# Side-chain choices in a nanobody against a TcdB helical domain

The target is a TcdB toxin N-terminal helical domain-containing protein from Escherichia coli: MSPKDKKLIKILKDEIRTYISLPEKNSRKGIESLKNQASILEKLRADVSPVVQDNISEIISSLHSEYKSLKVEIDKKFM

The starting binder is a nanobody (VHH): EVQLVESGGGLVQAGGSLRLSCVASGIILDSSLVAWYRQPPGNERDWVATIFRRSTTYADSVKGRFTVSRDNAKNTLYLQMNSLEPEDTATYYCWDMFNQIWGQGTLVTVSS

Predicted starting complex, target first:
Amino acid sequence: MSPKDKKLIKILKDEIRTYISLPEKNSRKGIESLKNQASILEKLRADVSPVVQDNISEIISSLHSEYKSLKVEIDKKFM
Amino acid sequence: EVQLVESGGGLVQAGGSLRLSCVASGIILDSSLVAWYRQPPGNERDWVATIFRRSTTYADSVKGRFTVSRDNAKNTLYLQMNSLEPEDTATYYCWDMFNQIWGQGTLVTVSS
Repeated sequence: MSPKDKKLIKILKDEIRTYISLPEKNSRKGIESLKNQASILEKLRADVSPVVQDNISEIISSLHSEYKSLKVEIDKKFM
Repeated sequence: EVQLVESGGGLVQAGGSLRLSCVASGIILDSSLVAWYRQPPGNERDWVATIFRRSTTYADSVKGRFTVSRDNAKNTLYLQMNSLEPEDTATYYCWDMFNQIWGQGTLVTVSS
């Protein structure tokens, strides 16, 4: 595992821990955390072998769908 | 000393079910990204299913038939396989992204 990948994994772990500790995940901070997790996974995908790239791509897509759903819910609440 | 060990493979008739287990030691699966892959005989290793925190995703070929889950108390990843088809014949591997390690694999053979 490359030094760059080890650094990205550490940042991802920290972002997940931050997300889990949020008092309300259905919030702007929750959306930002999901977007940050997706961004870190994008960088990891570029460095991993082709056999695992599709797995990471599916998870990124799942994260994008999740925070877009939360954004719609939050926008409705503040109308 | 991180290790993933798969089990539960075997011979099963088409239409049958199997449950695979992946026991982790030296790591905690709870917050990791963990996945099942499979390698059909003579073919490349294909992604099957992933669990990341509460989120699960599946390859189109297994949606509705396979279910991935995690038992945090046992530090174990599961793959429940229903409505098995001969095309599901493969060696099944679990994979952990945080340590980028593979298990040794467990063979599933589905006979027609």

The site is mostly helical, mixing nonpolar target residues such as Ile16, Ile20 and Ile59 with polar and charged ones such as Lys13, Arg17, Asn55 and Glu66. All structures and binding effects here are computed, not measured. Nanobody numbering is sequential along the chain. Each variant is made from, and compared with, the best so far, called the working design.

## 1. F52Y and T57F

Both replacements lie in the binder's CDR2. The starting design cannot be placed reliably on the target, so the old contacts are unknown.

The predicted effect is positive, and this becomes the working design. Tyr52 rests against target Ile16, Ile59 and Leu63 and hydrogen-bonds to Gln37, while Phe57 meets target Ile59 and Ser62. The added hydroxyl and ring may both help settle the loop, but their contributions cannot be separated.

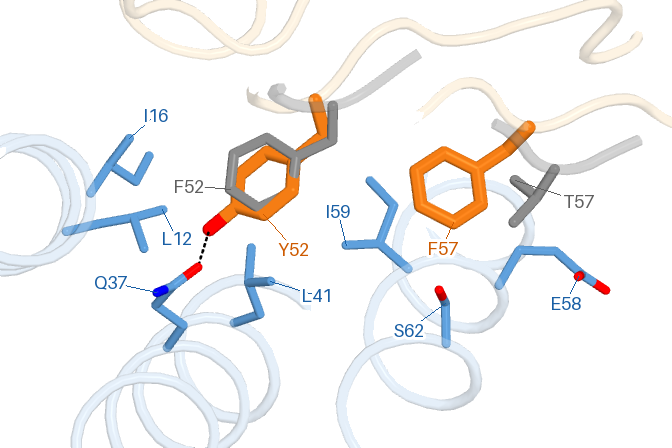
F52Y and T57F near target Ile16, Gln37, Ile59 and Ser62, with old side chains gray, new ones orange and target residues blue. Throughout, dashed lines are the polar contacts of just the one model drawn; a bond that most other predictions lack is treated as absent in the text.

## 2. S31I

In CDR1, the binder's Ser31 only grazes target Ile16 and Arg17.

The replacement is predicted to be beneficial and is kept. Ile31 lies against target Lys13, Ile16 and Arg17. Lysine and arginine have hydrocarbon stems beneath their charged tips, so a nonpolar side chain probably buries surface that serine leaves open.

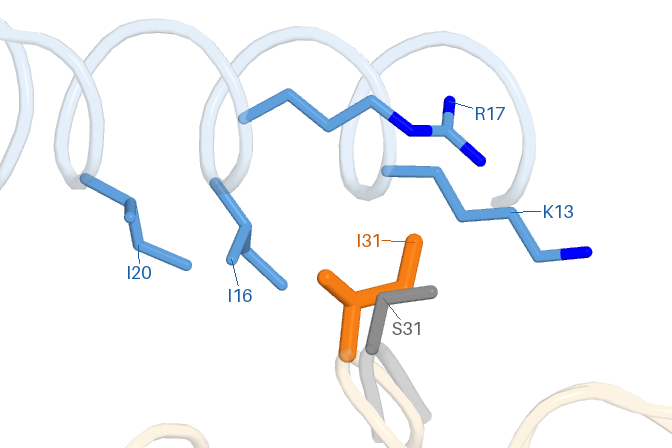
S31I with target Lys13, Ile16, Arg17 and Ile20.

## 3. L33F

Leu33, also in CDR1, contacts target Ile59.

Phenylalanine scores above leucine and is carried forward. Its partner is still Ile59, so the gain may be indirect: binder Tyr52 reaches target Leu41, and binder Arg54 moves away from the like charge of target Lys25, although some packing elsewhere is lost.

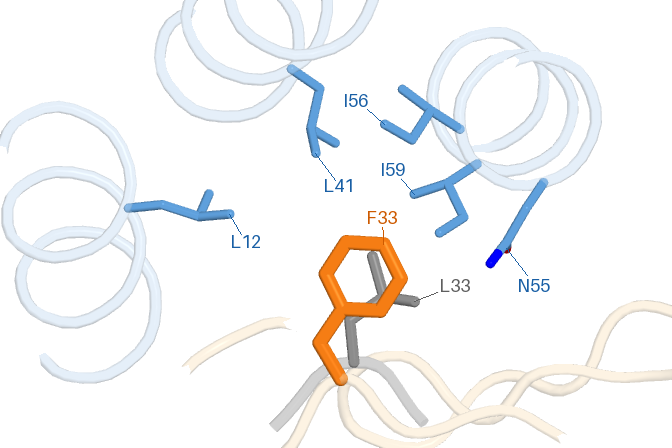
L33F with target Leu41, Asn55, Ile56 and Ile59.

## 4. I31Y

Binder Ile31, now against target Ile16 and Arg17, gives way to an aromatic residue.

This is predicted to be deleterious, so isoleucine stays. Tyr31 leaves Arg17 for target Tyr19 and Ile20, and binder Tyr37 loses a hydrogen bond to target Asn55. The ring may be too bulky for isoleucine's niche.

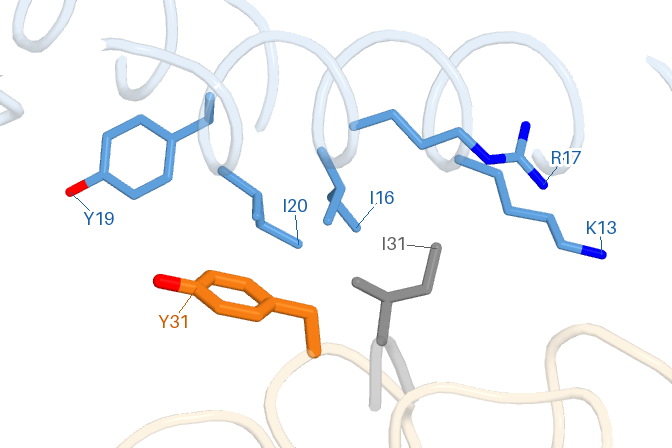
I31Y with target Ile16, Arg17, Tyr19 and Ile20.

## 5. I31K and F57I

Binder Ile31 touches target Ile16 and Arg17, while Phe57 in CDR2 covers target Glu58, Ile59 and Ser62.

The pair scores far below the working design and is dropped. Ile57 keeps the same partners, but Lys31 finds no lasting contact. A positive charge beside target Lys13 and Arg17 is a plausible cause, though losing the ring at 57 could also contribute.

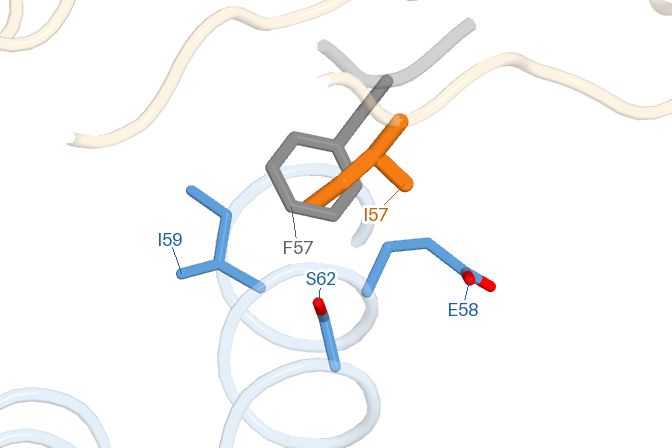
F57I with target Glu58, Ile59 and Ser62.

## 6. D30E and N99D

Asp30 in CDR1 just brushes target Ile20, and Asn99 in CDR3 has no stable partner.

Together the replacements are predicted to be advantageous, and both are retained. Glu30 settles against Ile20, and Asp99 forms a salt bridge with target Lys13. Longer reach and charge pairing are both reasonable explanations, and contacts also rearrange around target Asn55.

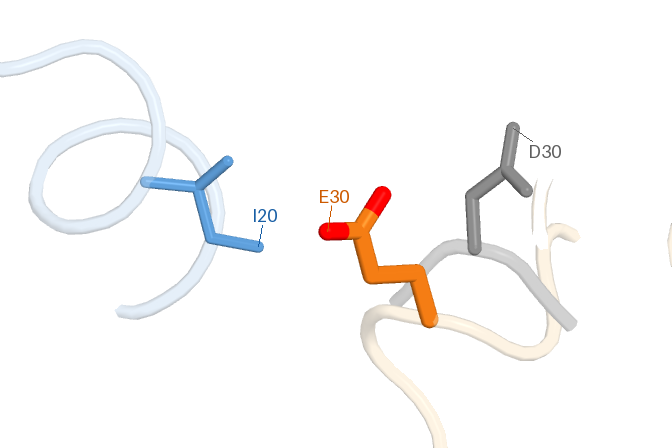
D30E with target Ile20.

## 7. I31Y

Tyrosine is tried in the updated design, where binder Ile31 contacts target Lys13, Ile16 and Arg17.

The predicted effect is negative, and Ile31 remains. The ring again turns toward target Tyr19 and Ile20. Binder Glu30 loses Ile20, and binder Tyr52 loses target Ile16 and Leu41, suggesting that the extra bulk disturbs neighbors.

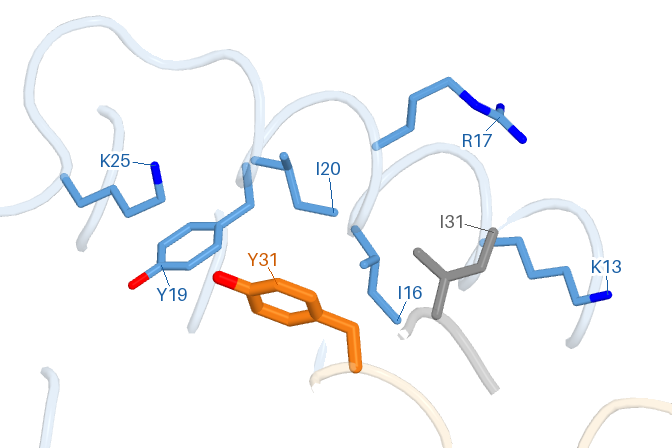
I31Y with target Lys13, Ile16, Arg17, Tyr19 and Ile20.

## 8. T50S and Y52L

In CDR2, Thr50 both hydrogen-bonds to and leans on target Asn55. Tyr52 spans target Ile16, Leu41 and Ile59.

This variant scores below the working design and is set aside. Ser50 keeps the hydrogen bond without the packing, and Leu52 reaches only Ile59. Both side chains shrink, so either may leave space unfilled.

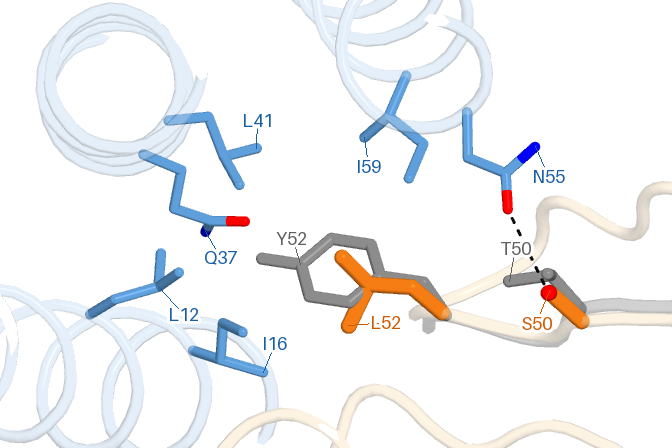
T50S and Y52L with target Ile16, Leu41, Asn55 and Ile59.

## 9. Y52R

Arginine replaces binder Tyr52, which sits among target Ile16, Leu41 and Ile59.

The change is predicted to be severely damaging and is discarded. The pose shifts, with Arg52 hydrogen-bonding to target Ser62, touching Leu63 and forming a salt bridge with Glu66. These new interactions apparently cannot make up for removing a ring from a nonpolar patch.

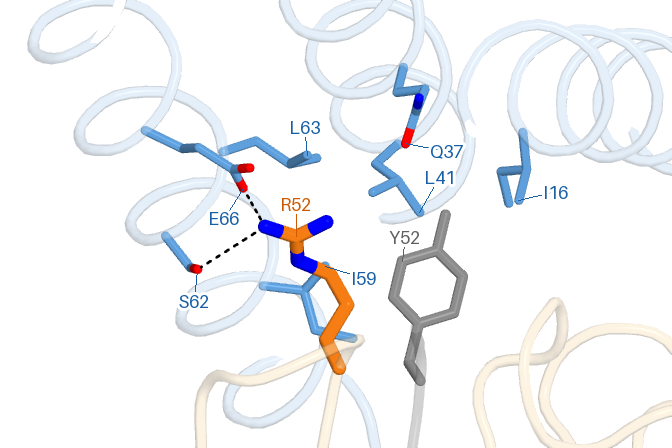
Y52R with target Ile16, Leu41, Ile59, Ser62, Leu63 and Glu66.

## 10. I31L

Binder Ile31, lying against target Lys13, Ile16 and Arg17, is exchanged for its isomer.

Leucine scores far below isoleucine, which stays. Leu31 keeps Ile16 and Arg17 but loses Lys13. That modest difference hardly explains so large a drop, but it suggests that shape matters here, perhaps isoleucine's branching next to the backbone.

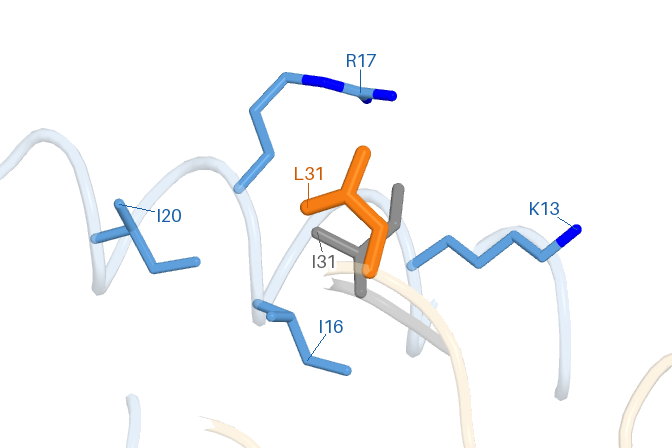
I31L with target Lys13, Ile16 and Arg17.

## 11. I31S and D99N

Two binder positions return to their starting residues. Ile31 contacts target Lys13, Ile16 and Arg17, and Asp99 pairs with Lys13.

The predicted effect is strongly negative, so neither reversal is kept. Ser31 merely skims target Ile16 and Ile20, and Asn99 holds no partner. Packing and a salt bridge vanish together, and both losses may count.

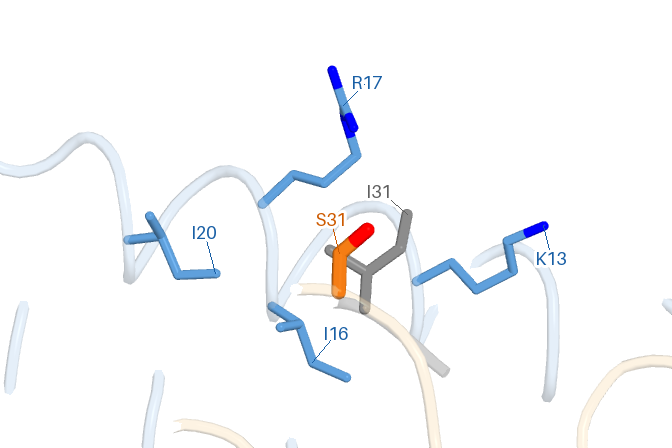
I31S with target Lys13, Ile16, Arg17 and Ile20.

## 12. I31R and S55G

Binder Ile31 has the same partners as before, while Ser55 in CDR2 lightly touches target Ile59 and Ser62.

The combination is predicted to be highly deleterious and is dropped. Arg31 reaches target Ile20 but sits near the like-charged Arg17, and Gly55 has no persistent contact. Repulsion is a likely factor, though glycine may also loosen the loop.

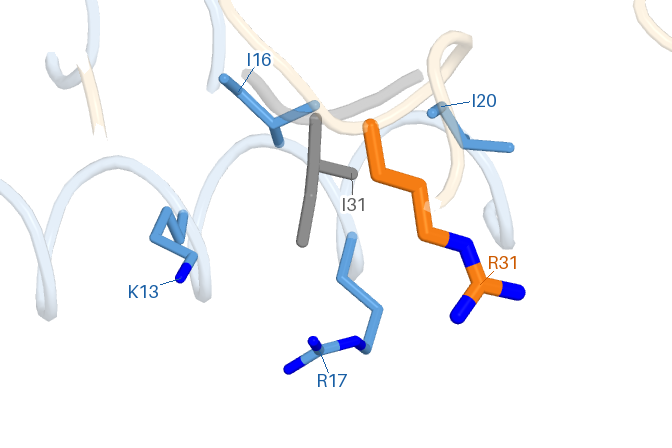
I31R with target Lys13, Ile16, Arg17 and Ile20.

## 13. Y52F and F98R

Binder Tyr52 contacts target Ile16, Leu41 and Ile59. Phe98 in CDR3 lies across target Ile9, Leu12 and Lys13.

This variant scores far below the working design and is not kept. It cannot be placed with confidence, so no new contacts can be read. Arginine at 98 would bring positive charge to a largely nonpolar patch beside Lys13, but the missing hydroxyl at 52 may matter too.

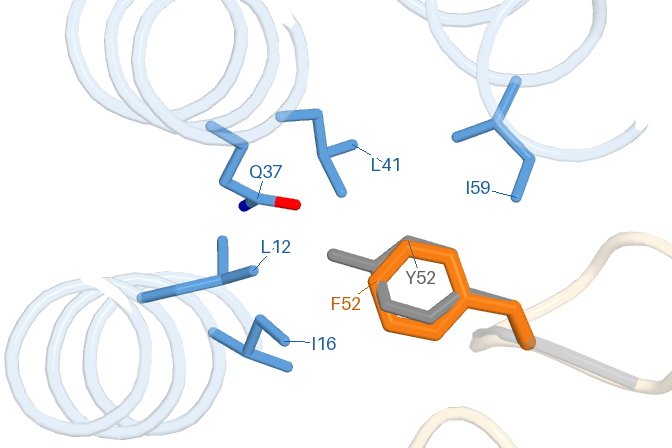
Y52F, laid onto the earlier design's pose, with target Ile16, Gln37, Leu41 and Ile59.

## 14. T50N

Binder Thr50 offers target Asn55 both a hydrogen bond and close packing.

Asparagine is predicted to be very damaging, and threonine stays. Asn50 makes only glancing contact with target Asn55 and Ile59, and binder Phe33 and Phe57 also lose Asn55. The longer amide probably cannot reproduce the geometry of threonine's hydroxyl and methyl.

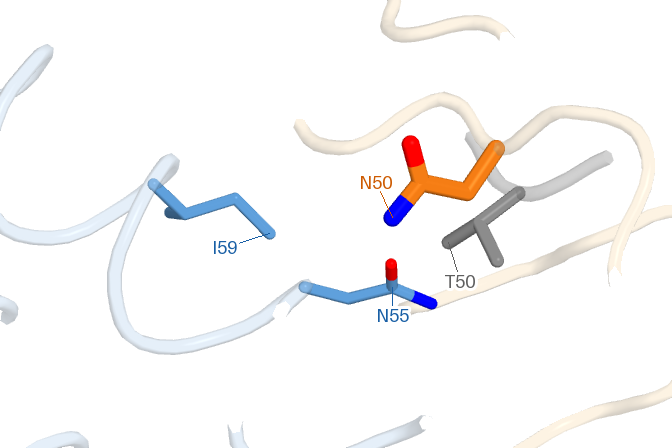
T50N with target Asn55 and Ile59.

## 15. S55F

Binder Ser55 sits at the edge of contact with target Ile59 and Ser62.

The replacement is predicted to be beneficial and joins the working design. Phe55 covers target Ile59, Ser62 and Leu63. Burying this mostly nonpolar surface seems to outweigh the loss of a salt bridge between binder Arg53 and target Glu66.

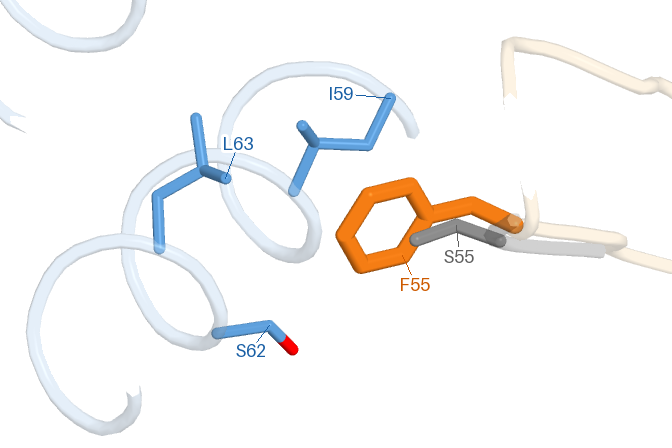
S55F with target Ile59, Ser62 and Leu63.

## 16. F98L

The ring of binder Phe98 rests on target Ile9, Leu12 and Lys13.

The predicted effect is sharply negative, so Phe98 remains. Leu98 touches the same residues, and binder Met97 loses target Met1. The contacts explain little, though a broad ring may cover this patch more fully.

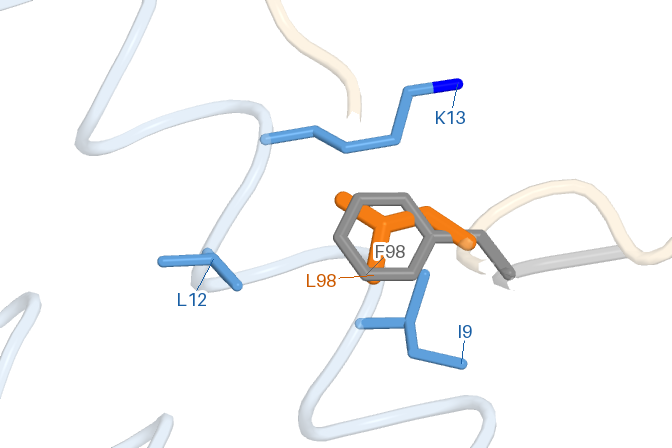
F98L with target Ile9, Leu12 and Lys13.

## 17. R53K

Arg53 in CDR2 lies along target Ile16 and Ile20.

Lysine scores below arginine and is not adopted. Lys53 hydrogen-bonds to target Gln37 but leaves both isoleucines. Since the charge is unchanged, arginine's advantage probably lies in its length and flat end group.

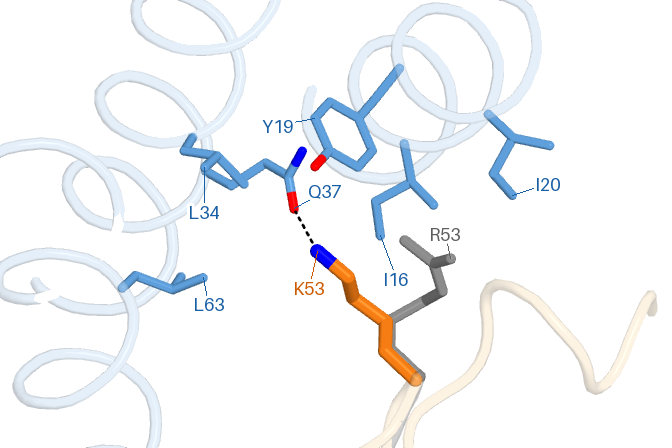
R53K with target Ile16, Ile20 and Gln37.

## 18. E30Q

Binder Glu30, in contact with target Ile20, is replaced by its neutral counterpart.

The predicted effect is negative, and glutamate stays. Gln30 still touches Ile20, while binder Arg53 moves from Ile20 to target Tyr19. The negative charge may help position Arg53 or complement nearby basic target residues, though no salt bridge appears.

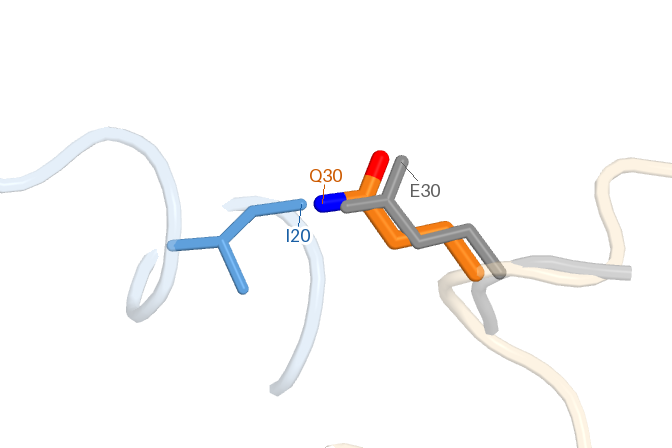
E30Q with target Ile20.

## The final design

The best design is variant 15, which carries D30E, S31I, L33F, F52Y, S55F, T57F and N99D. It scores far above the start, and its predicted interface is confident.

Its sequence is: EVQLVESGGGLVQAGGSLRLSCVASGIILEISFVAWYRQPPGNERDWVATIYRRFTFYADSVKGRFTVSRDNAKNTLYLQMNSLEPEDTATYYCWDMFDQIWGQGTLVTVSS

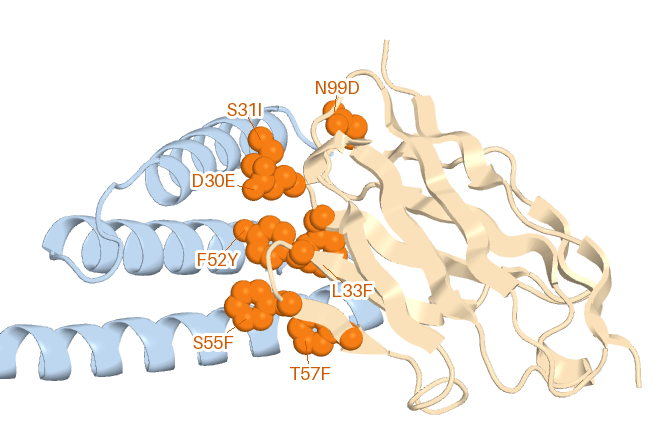
The final complex, with the target pale blue, the binder pale orange and side chains that differ from the start as orange spheres.

## What this target wants

The predictions favor broad aromatic coverage of the helices. Binder Tyr52 spans target Ile16, Leu41 and Ile59, while binder Phe33, Phe55 and Phe57 cover the stretch from target Val52 to Leu63. Binder Phe98 covers target Ile9 and Leu12. Position 31 prefers isoleucine's particular shape, and position 50 prefers threonine for its hydrogen bond and packing with target Asn55.

Charged binder residues complete the modelled interface: Asp99 pairs with target Lys13, Arg54 pairs with target Glu66, and Glu30 and Arg53 lie against target Ile20.

The predictions disfavor tyrosine at binder position 31 and arginine at 52. Variants with positive charge at 31 or 98 also fare poorly, though each carries another replacement. Even conservative exchanges deserve caution, since I31L, F98L, R53K and E30Q are each predicted to weaken the design.